Mutating a minibinder against a Fur family zinc uptake regulator

The target is a Fur family zinc uptake transcriptional regulator from Pseudoteredinibacter, or possibly one domain of it.

Target sequence: MLSKMDAPAAHPDHDHQACIDAALNTARELCREKQQKLTKTREKVLRLIWDSHRPVGAYTIMDSLAEGEQKRIAPPTVYRALDFLLELGLIHRINSLNAYIGCQDPSHEHHCYFLICTSCNLAIEVDPGGFQGAVGKLQKNSGFDIRQQNMELSGMCQHCLETAGD

Starting binder sequence: GEDEEDEEEEEDDMLLWDFMKFLLSKGIHDYDDREYLWEYFYRFMKRRGVDDDREIRRLFDRIYDIMREFFRRYGPEEFIRYLRRFR

Folding the sequences together gives this model.
Amino acid sequence: MLSKMDAPAAHPDHDHQACIDAALNTARELCREKQQKLTKTREKVLRLIWDSHRPVGAYTIMDSLAEGEQKRIAPPTVYRALDFLLELGLIHRINSLNAYIGCQDPSHEHHCYFLICTSCNLAIEVDPGGFQGAVGKLQKNSGFDIRQQNMELSGMCQHCLETAGD
Amino acid sequence: GEDEEDEEEEEDDMLLWDFMKFLLSKGIHDYDDREYLWEYFYRFMKRRGVDDDREIRRLFDRIYDIMREFFRRYGPEEFIRYLRRFR
Repeated sequence: MLSKMDAPAAHPDHDHQACIDAALNTARELCREKQQKLTKTREKVLRLIWDSHRPVGAYTIMDSLAEGEQKRIAPPTVYRALDFLLELGLIHRINSLNAYIGCQDPSHEHHCYFLICTSCNLAIEVDPGGFQGAVGKLQKNSGFDIRQQNMELSGMCQHCLETAGD
Repeated sequence: GEDEEDEEEEEDDMLLWDFMKFLLSKGIHDYDDREYLWEYFYRFMKRRGVDDDREIRRLFDRIYDIMREFFRRYGPEEFIRYLRRFR
């Protein structure tokens, strides 16, 4: 029911700190299950990505770490952390923005369908819904075994549309 | 154990970053010549007070491998662009 979707994670009553804490707990459990280590650096990077309401680039992550850290963290360390988080499905990369967002549901299939506001850079991860049917037809008709789907749809979010109309 | 490995890896990453800043300060932008970089790394480490030549060589071999892997994944332009943000 796309037309009745509740407001995105940026809903005004949203407790952002609780969302960050939940994402970190999910990451700890996932790492435990997969026998991977969520190092302090990896956790800090994940927290910084979730702390932002918008996609955040690697440079912004590095700048934020430099501001809040008594001990500096080198760029290779940050990029290695990003690669780790991407591989585990804990974050997504928004290719058109060269930026990262937290994954709302890391335990499920990693479909990468995003709505991106060109005015405010709000990025929403969405369920493929009816697009899966179209992809299924493409697979059947082409004979391809489609194993990865990435779709970024750009436009204007409801808030920016209302502001522009006003 | 495990904590020690993480700290050592991050220390190597920081050493590489500091070395790359040193190279930038010397106007060196070509990172393809291993022996040329070794000569600068040796000077860099001596300035930092490291006197054990075997340790310097071992550290160089490690950070050179890290640099090569990073350049392979992200390209040298990404690293150099970020270095210039920190002078």

All structures and outcomes here are computational predictions, not measurements.

D6→R/E9→R on the target: a probable wash in predicted binding compared with the parent, meaning the best design so far, which here is the starting binder. Both mutations reverse a charge in binder helix 1. D6 had a salt bridge with target K37, whereas R6 rests against target T39 with its positive charge near that lysine. R9 gives up the bridge that E9 made with target R80. Neither bridge appears essential, though small gains elsewhere may offset their loss. The parent stays, as it does whenever a variant fails to beat it.

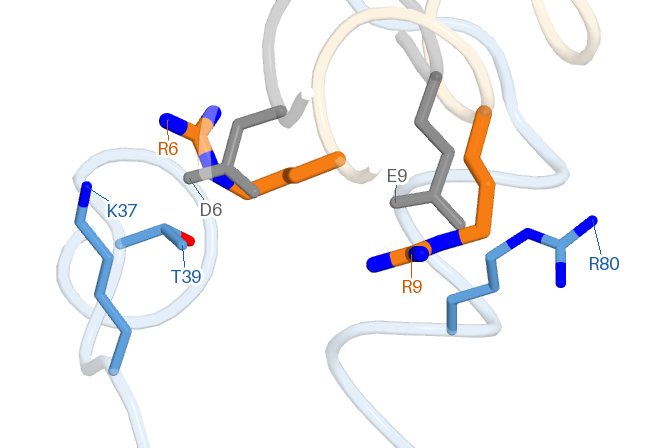
D6→R/E9→R near target K37, T39 and R80, with old side chains in gray, new ones in orange and target residues in blue. The close-ups each come from a single predicted structure, whose polar contacts are dashed; the description keeps to bonds found in a majority of the models.

Bottom line on E9→Y/D13→Y/Y82→A: much poorer predicted binding. The variant cannot be placed reliably on the target, so only the old contacts offer clues. In helix 1, binder D13 sits against target P76 and T77, hydrogen-bonds to that threonine and joins binder E9 in pairing with target R80. In helix 4, binder Y82 covers target Y59, M62 and P75. Replacing the acids with bulky neutral rings could hurt, as could removing the ring at 82.

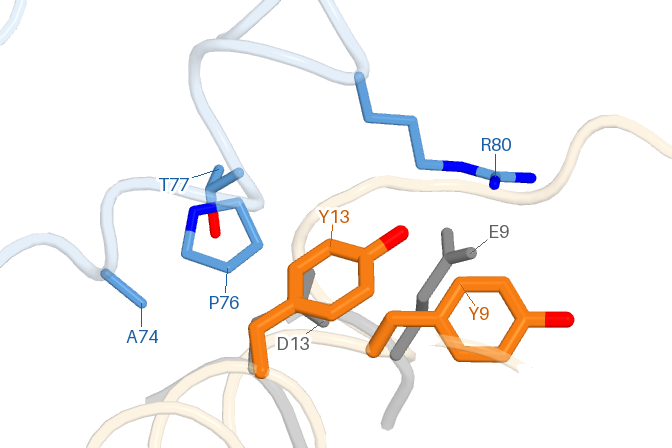
D13→Y and E9→Y beside target A74, P76, T77 and R80.

The predicted grip of the E9→I/D13→T/L16→R variant loosens sharply. Again there is no trustworthy bound structure. Both acids facing target R80 are gone, and binder L16, which only grazed target P76, becomes positively charged. Helix 1 may now be a poor electrostatic match for that target arginine.

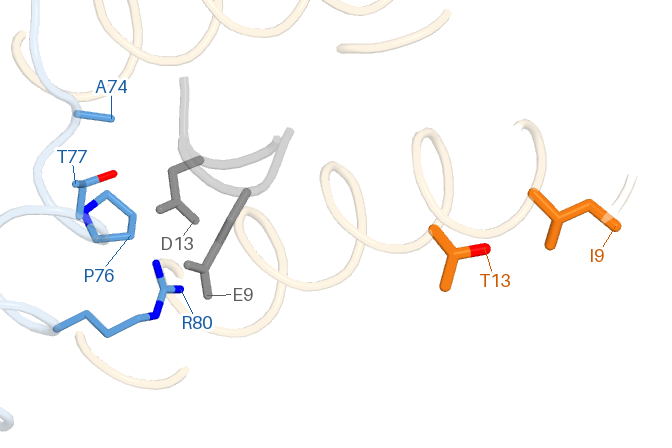
D13→T and E9→I laid onto the parent's pose, near target P76, T77 and R80.

L16→V/E78→L on the target: probable impairment of modelled binding. The shorter V16 loses a marginal contact with target P76. In helix 4, L78 still leans on target Y79 but cannot make the glutamate's hydrogen bond to it. These modest contact changes do not reveal which mutation is responsible.

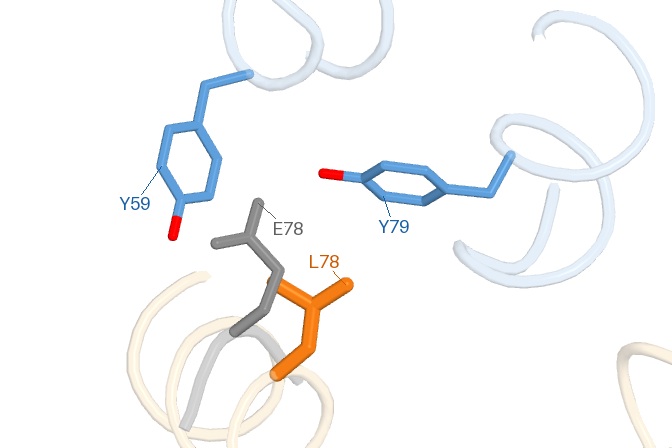
E78→L with target Y59 and Y79.

Bottom line on E9→M/D13→E/E78→T: predicted binding is about the same. Binder E13 reproduces the aspartate's contacts, including the hydrogen bond to target T77 and the salt bridge with target R80, while the neutral M9 simply lies along that arginine. An acid at 13 may therefore be enough here. T78 touches target Y79 without hydrogen-bonding to it, which suggests that this bond is dispensable and casts some suspicion on L16→V in the previous variant.

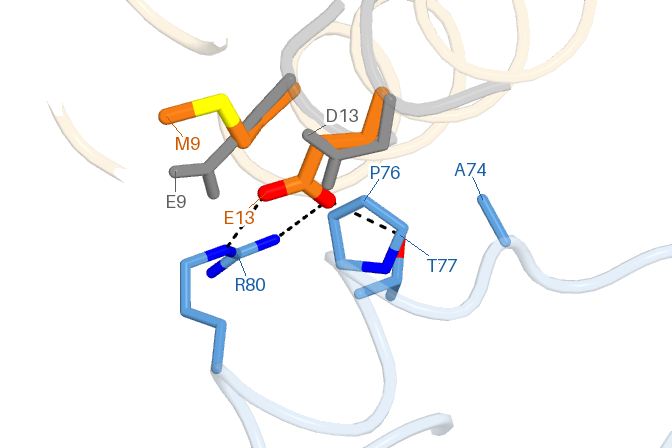
D13→E and E9→M near target P76, T77 and R80.

The modelled grip of the E10→Y/F79→L variant loosens. Binder E10, in helix 1, had hydrogen-bonded to target T41 and touched target T77. The larger tyrosine instead reaches target K71 and the backbone of target R72. In helix 4, the leucine at 79 meets target P75 where the phenylalanine met P76. The new contacts seem a poor trade, though either mutation could carry the cost.

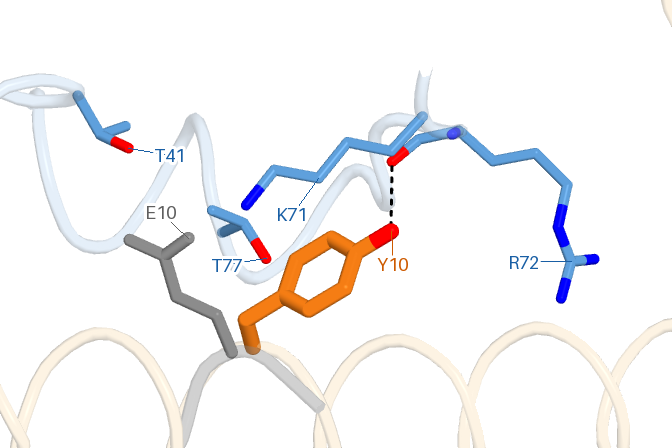
E10→Y among target T41, K71, R72 and T77.

D13→Q/E78→A/R85→H on the target: probable severe impairment of computed binding. No dependable binding arrangement emerges. Glutamine is about the size of the glutamate tolerated at 13 but has no charge to offer target R80, which hints that charge matters there. The variant also removes the side chains through which binder E78 bonded to target Y79 and binder R85, in helix 4, paired with target D63.

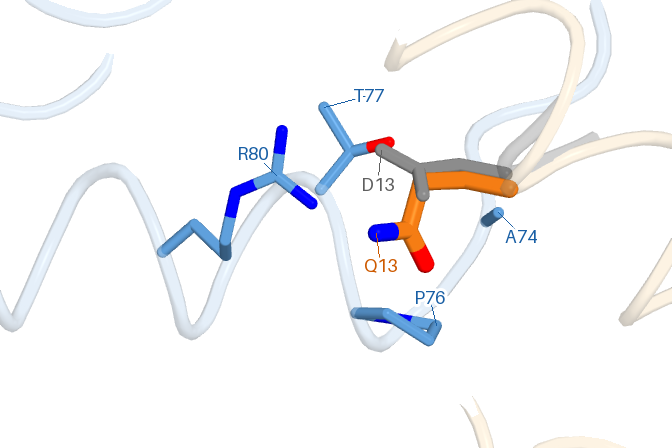
D13→Q with target A74, P76, T77 and R80.

Bottom line on D13→E/W17→M/Y74→L: poorer binding is predicted. Binder E13 again preserves the aspartate's contacts. A turn further along helix 1, M17 touches target A74 where the tryptophan touched P75. In helix 3, L74 stays against target Y79 but has no hydroxyl to bond with target D83. That lost bond is a plausible cause, although it cannot be separated from the other changes.

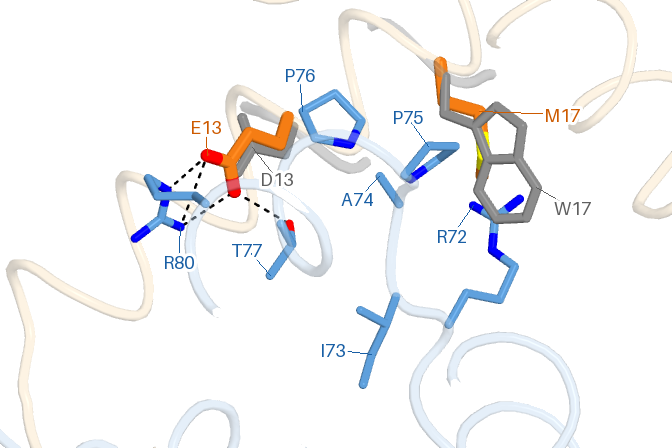
D13→E and W17→M alongside target residues R72 through T77 and R80.

The predicted grip of the E9→A/E78→R variant neither tightens nor loosens appreciably. A9 lets go of target R80, more evidence that the binder can spare this acid. R78 keeps touching target Y79 without the hydrogen bond, and its backbone bonds to target Y59. Its charge lands near target R93 with no evident net penalty, so position 78 also looks fairly tolerant.

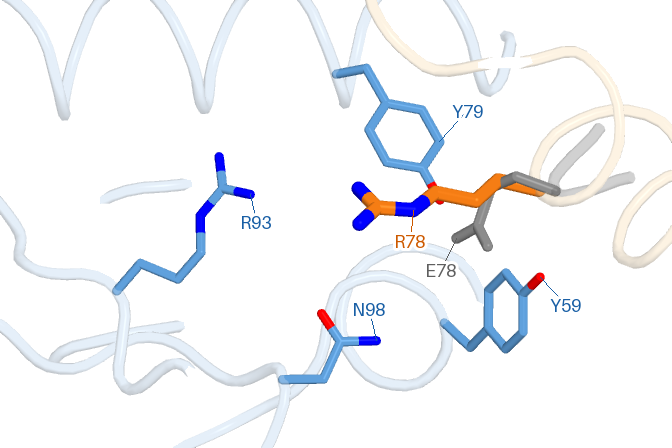
E78→R with target Y59, Y79, R93 and N98.

D13→E/R73→P/R85→A on the target: probable impairment of predicted binding. Binder E13 holds on to target T77 and R80, but the salt bridges from binder R73 to target D83 and from binder R85 to target D63 disappear. P73 merely rests against target D83, and A85 hardly reaches target Y59, which the arginine lay against. These losses may explain the result, and proline, lacking a backbone amide hydrogen, could also strain helix 3.

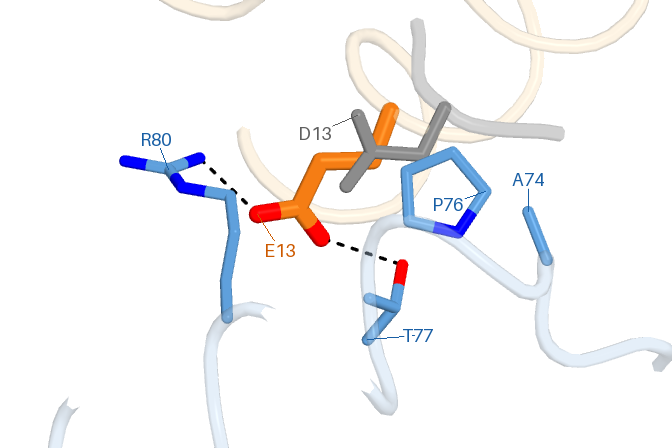
D13→E next to target A74, P76, T77 and R80.

Bottom line on D13→L/M14→Y/Y74→M: far poorer binding is expected. The modelled complex is too uncertain to read. Leucine at 13 can supply neither the hydrogen bond to target T77 nor the charge for target R80, and every variant so far without an acid here has fared similarly. Still, the others may contribute: binder M14 had nestled against target R72, I73 and A74, and binder Y74 had bonded to target D83.

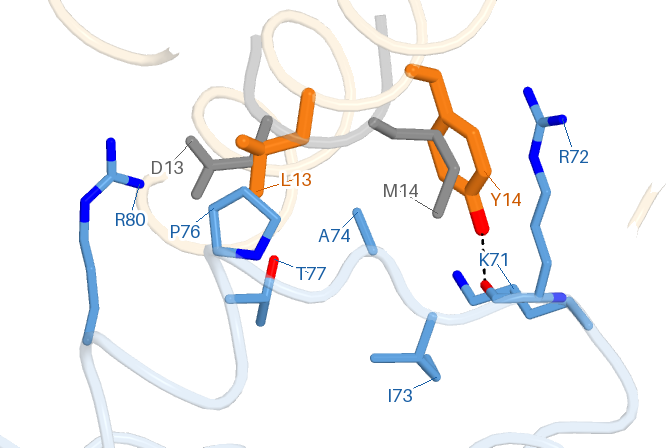
D13→L and M14→Y near target K71 through A74, P76, T77 and R80.

The computed grip of the E2→P/M14→E variant loosens. In the binder's opening loop, P2 drops the salt bridge to target K37. E14 finds a new bridge with target K71 but abandons the methionine's fit against the target's R72 to A74 loop. An exposed charge pair competes with water and may not repay that nonpolar contact.

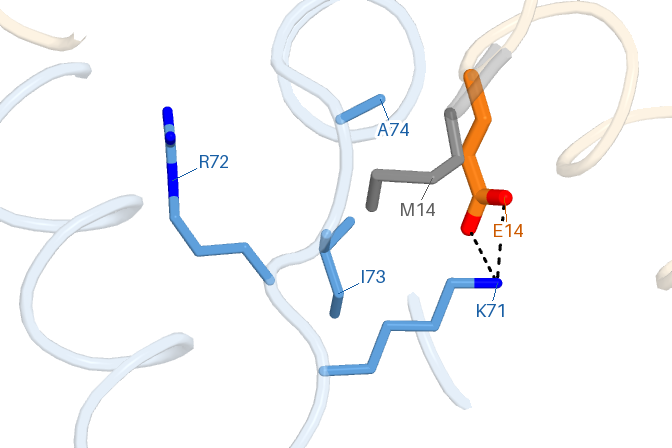
M14→E beside target K71, R72, I73 and A74.

M14→A/R73→N on the target: probable impairment of modelled binding. A14 is too short to do more than brush target A74, and the neutral N73 only skims target D83 where the arginine formed a salt bridge. Both losses echo earlier setbacks, suggesting that the binder benefits from reach at 14, positive charge at 73, or both.

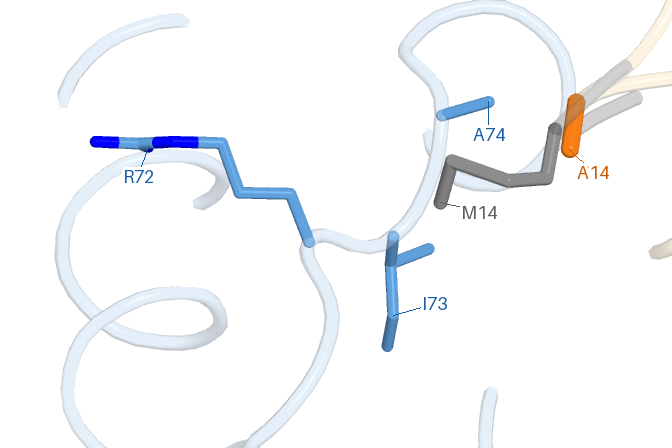
M14→A facing target R72, I73 and A74.

Bottom line on W17→M/R73→K/F86→W: greatly improved predicted binding. Where binder W17 touched only target P75, the flexible methionine lies along target R72, I73, A74 and P75. K73 keeps the salt bridge with target D83, and position 86, in the binder's closing loop, swaps a faint contact with target D63 for one with target R72. Binder D13 also gains a hydrogen bond to the backbone of target T77, while binder I66 and F70 pick up target P76 and P75, respectively.

A closer fit around the target's loop and prolines is a likely explanation. Yet W17→M also appeared in a variant that fared worse, so it cannot take sole credit. All three mutations carry forward into the new parent.

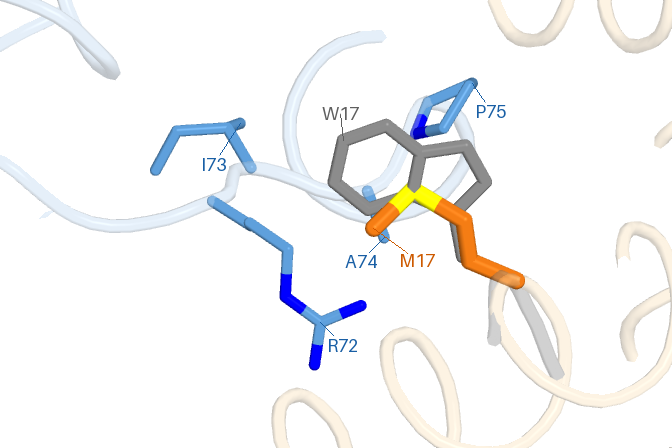
W17→M with target R72, I73, A74 and P75.

The predicted grip of the E2→L/E10→D/R85→F variant loosens relative to this new parent. L2 loses the salt bridge to target K37. D10, a carbon shorter than glutamate, no longer bonds to target T41 and scarcely meets target T77, so charge alone does not preserve these contacts. F85 gives up target D63 and most of the contact with target Y59. Any of these losses could matter.

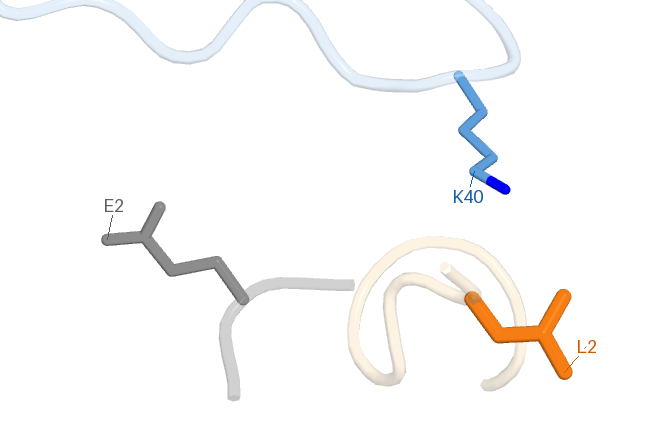
E2→L near target K40, with the parent binder laid onto the variant's pose.

D6→H/R85→L on the target: a probable wash in computed binding. H6 rests against target T39 just as the parent's aspartate does. L85 loses the salt bridge with target D63 but stays against target Y59, unlike the alanine and phenylalanine tried there. Contact with that ring may matter more than charge at binder position 85.

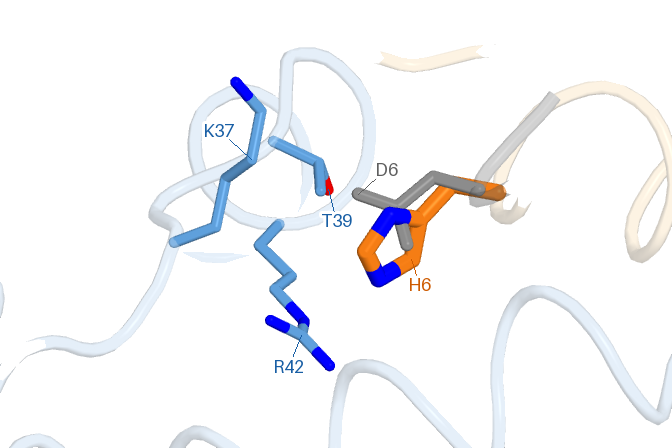
D6→H with target K37, T39 and R42.

Bottom line on E35→G/Y82→L: improved predicted binding. L82 keeps the tyrosine's contacts with target Y59, M62 and P75 and adds target Y79, although a backbone hydrogen bond with Y59 is lost. A compact hydrophobic side chain seems to suit this largely nonpolar patch. Binder E78 gains a hydrogen bond to target Y59, binder W86 reaches target A74, and binder M17 trades target R72 and A74 for P76. Position 35, in helix 2, has no lasting target contact before or after, so Y82→L is the likelier cause, though it is not tested alone. Both mutations are kept.

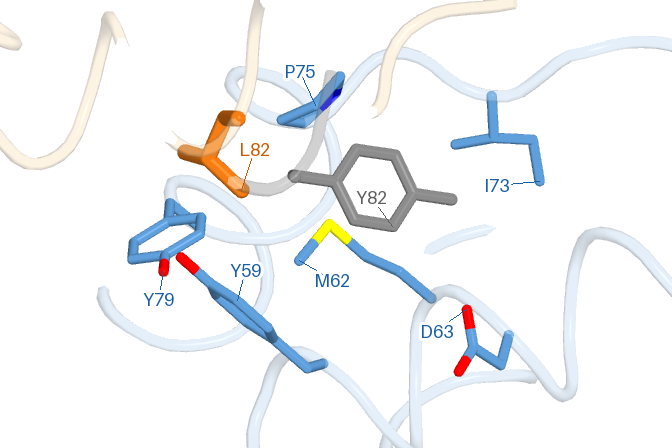
Y82→L among target Y59, M62, P75 and Y79.

This variant, W17→M/E35→G/R73→K/Y82→L/F86→W relative to the start, is the best overall. Its interface is modelled with confidence, and it is predicted to bind far better than the starting design.

Final binder sequence: GEDEEDEEEEEDDMLLMDFMKFLLSKGIHDYDDRGYLWEYFYRFMKRRGVDDDREIRRLFDRIYDIMREFFRKYGPEEFIRLLRRWR

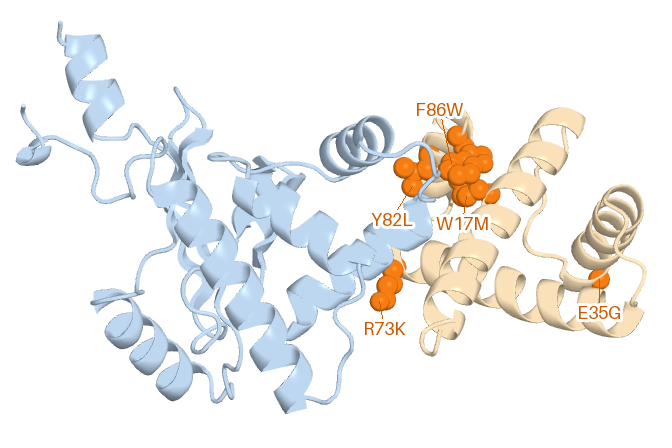
The whole final complex, with the target in pale blue, the binder in pale orange and the side chains that differ from the start as orange spheres.

Because the mutations come in groups, what this target wants from a binder has to be inferred from patterns. The predictions most clearly favor an acid at binder position 13, aspartate or glutamate, to engage target T77 and R80. They also favor glutamate at 10 to reach target T41, and a positive side chain at 73 with tyrosine at 74 to meet target D83.

Alongside these polar contacts, the predictions favor a close nonpolar fit. Binder methionines at 14 and 17 and tryptophan at 86 together cover the target from R72 to P76, phenylalanine at 70 meets target P76 and Y79, and leucine at 82 sits among target Y59, M62, P75 and Y79. Binder positions 6, 9 and 78 are more forgiving, and 85 accepts arginine or leucine, both of which stay against target Y59.

Above all, the predictions argue against a neutral residue at binder position 13. More tentatively, they discourage replacing binder E2, E10, M14, L16 or Y74, removing the positive charge at 73, or cutting position 82 down to alanine.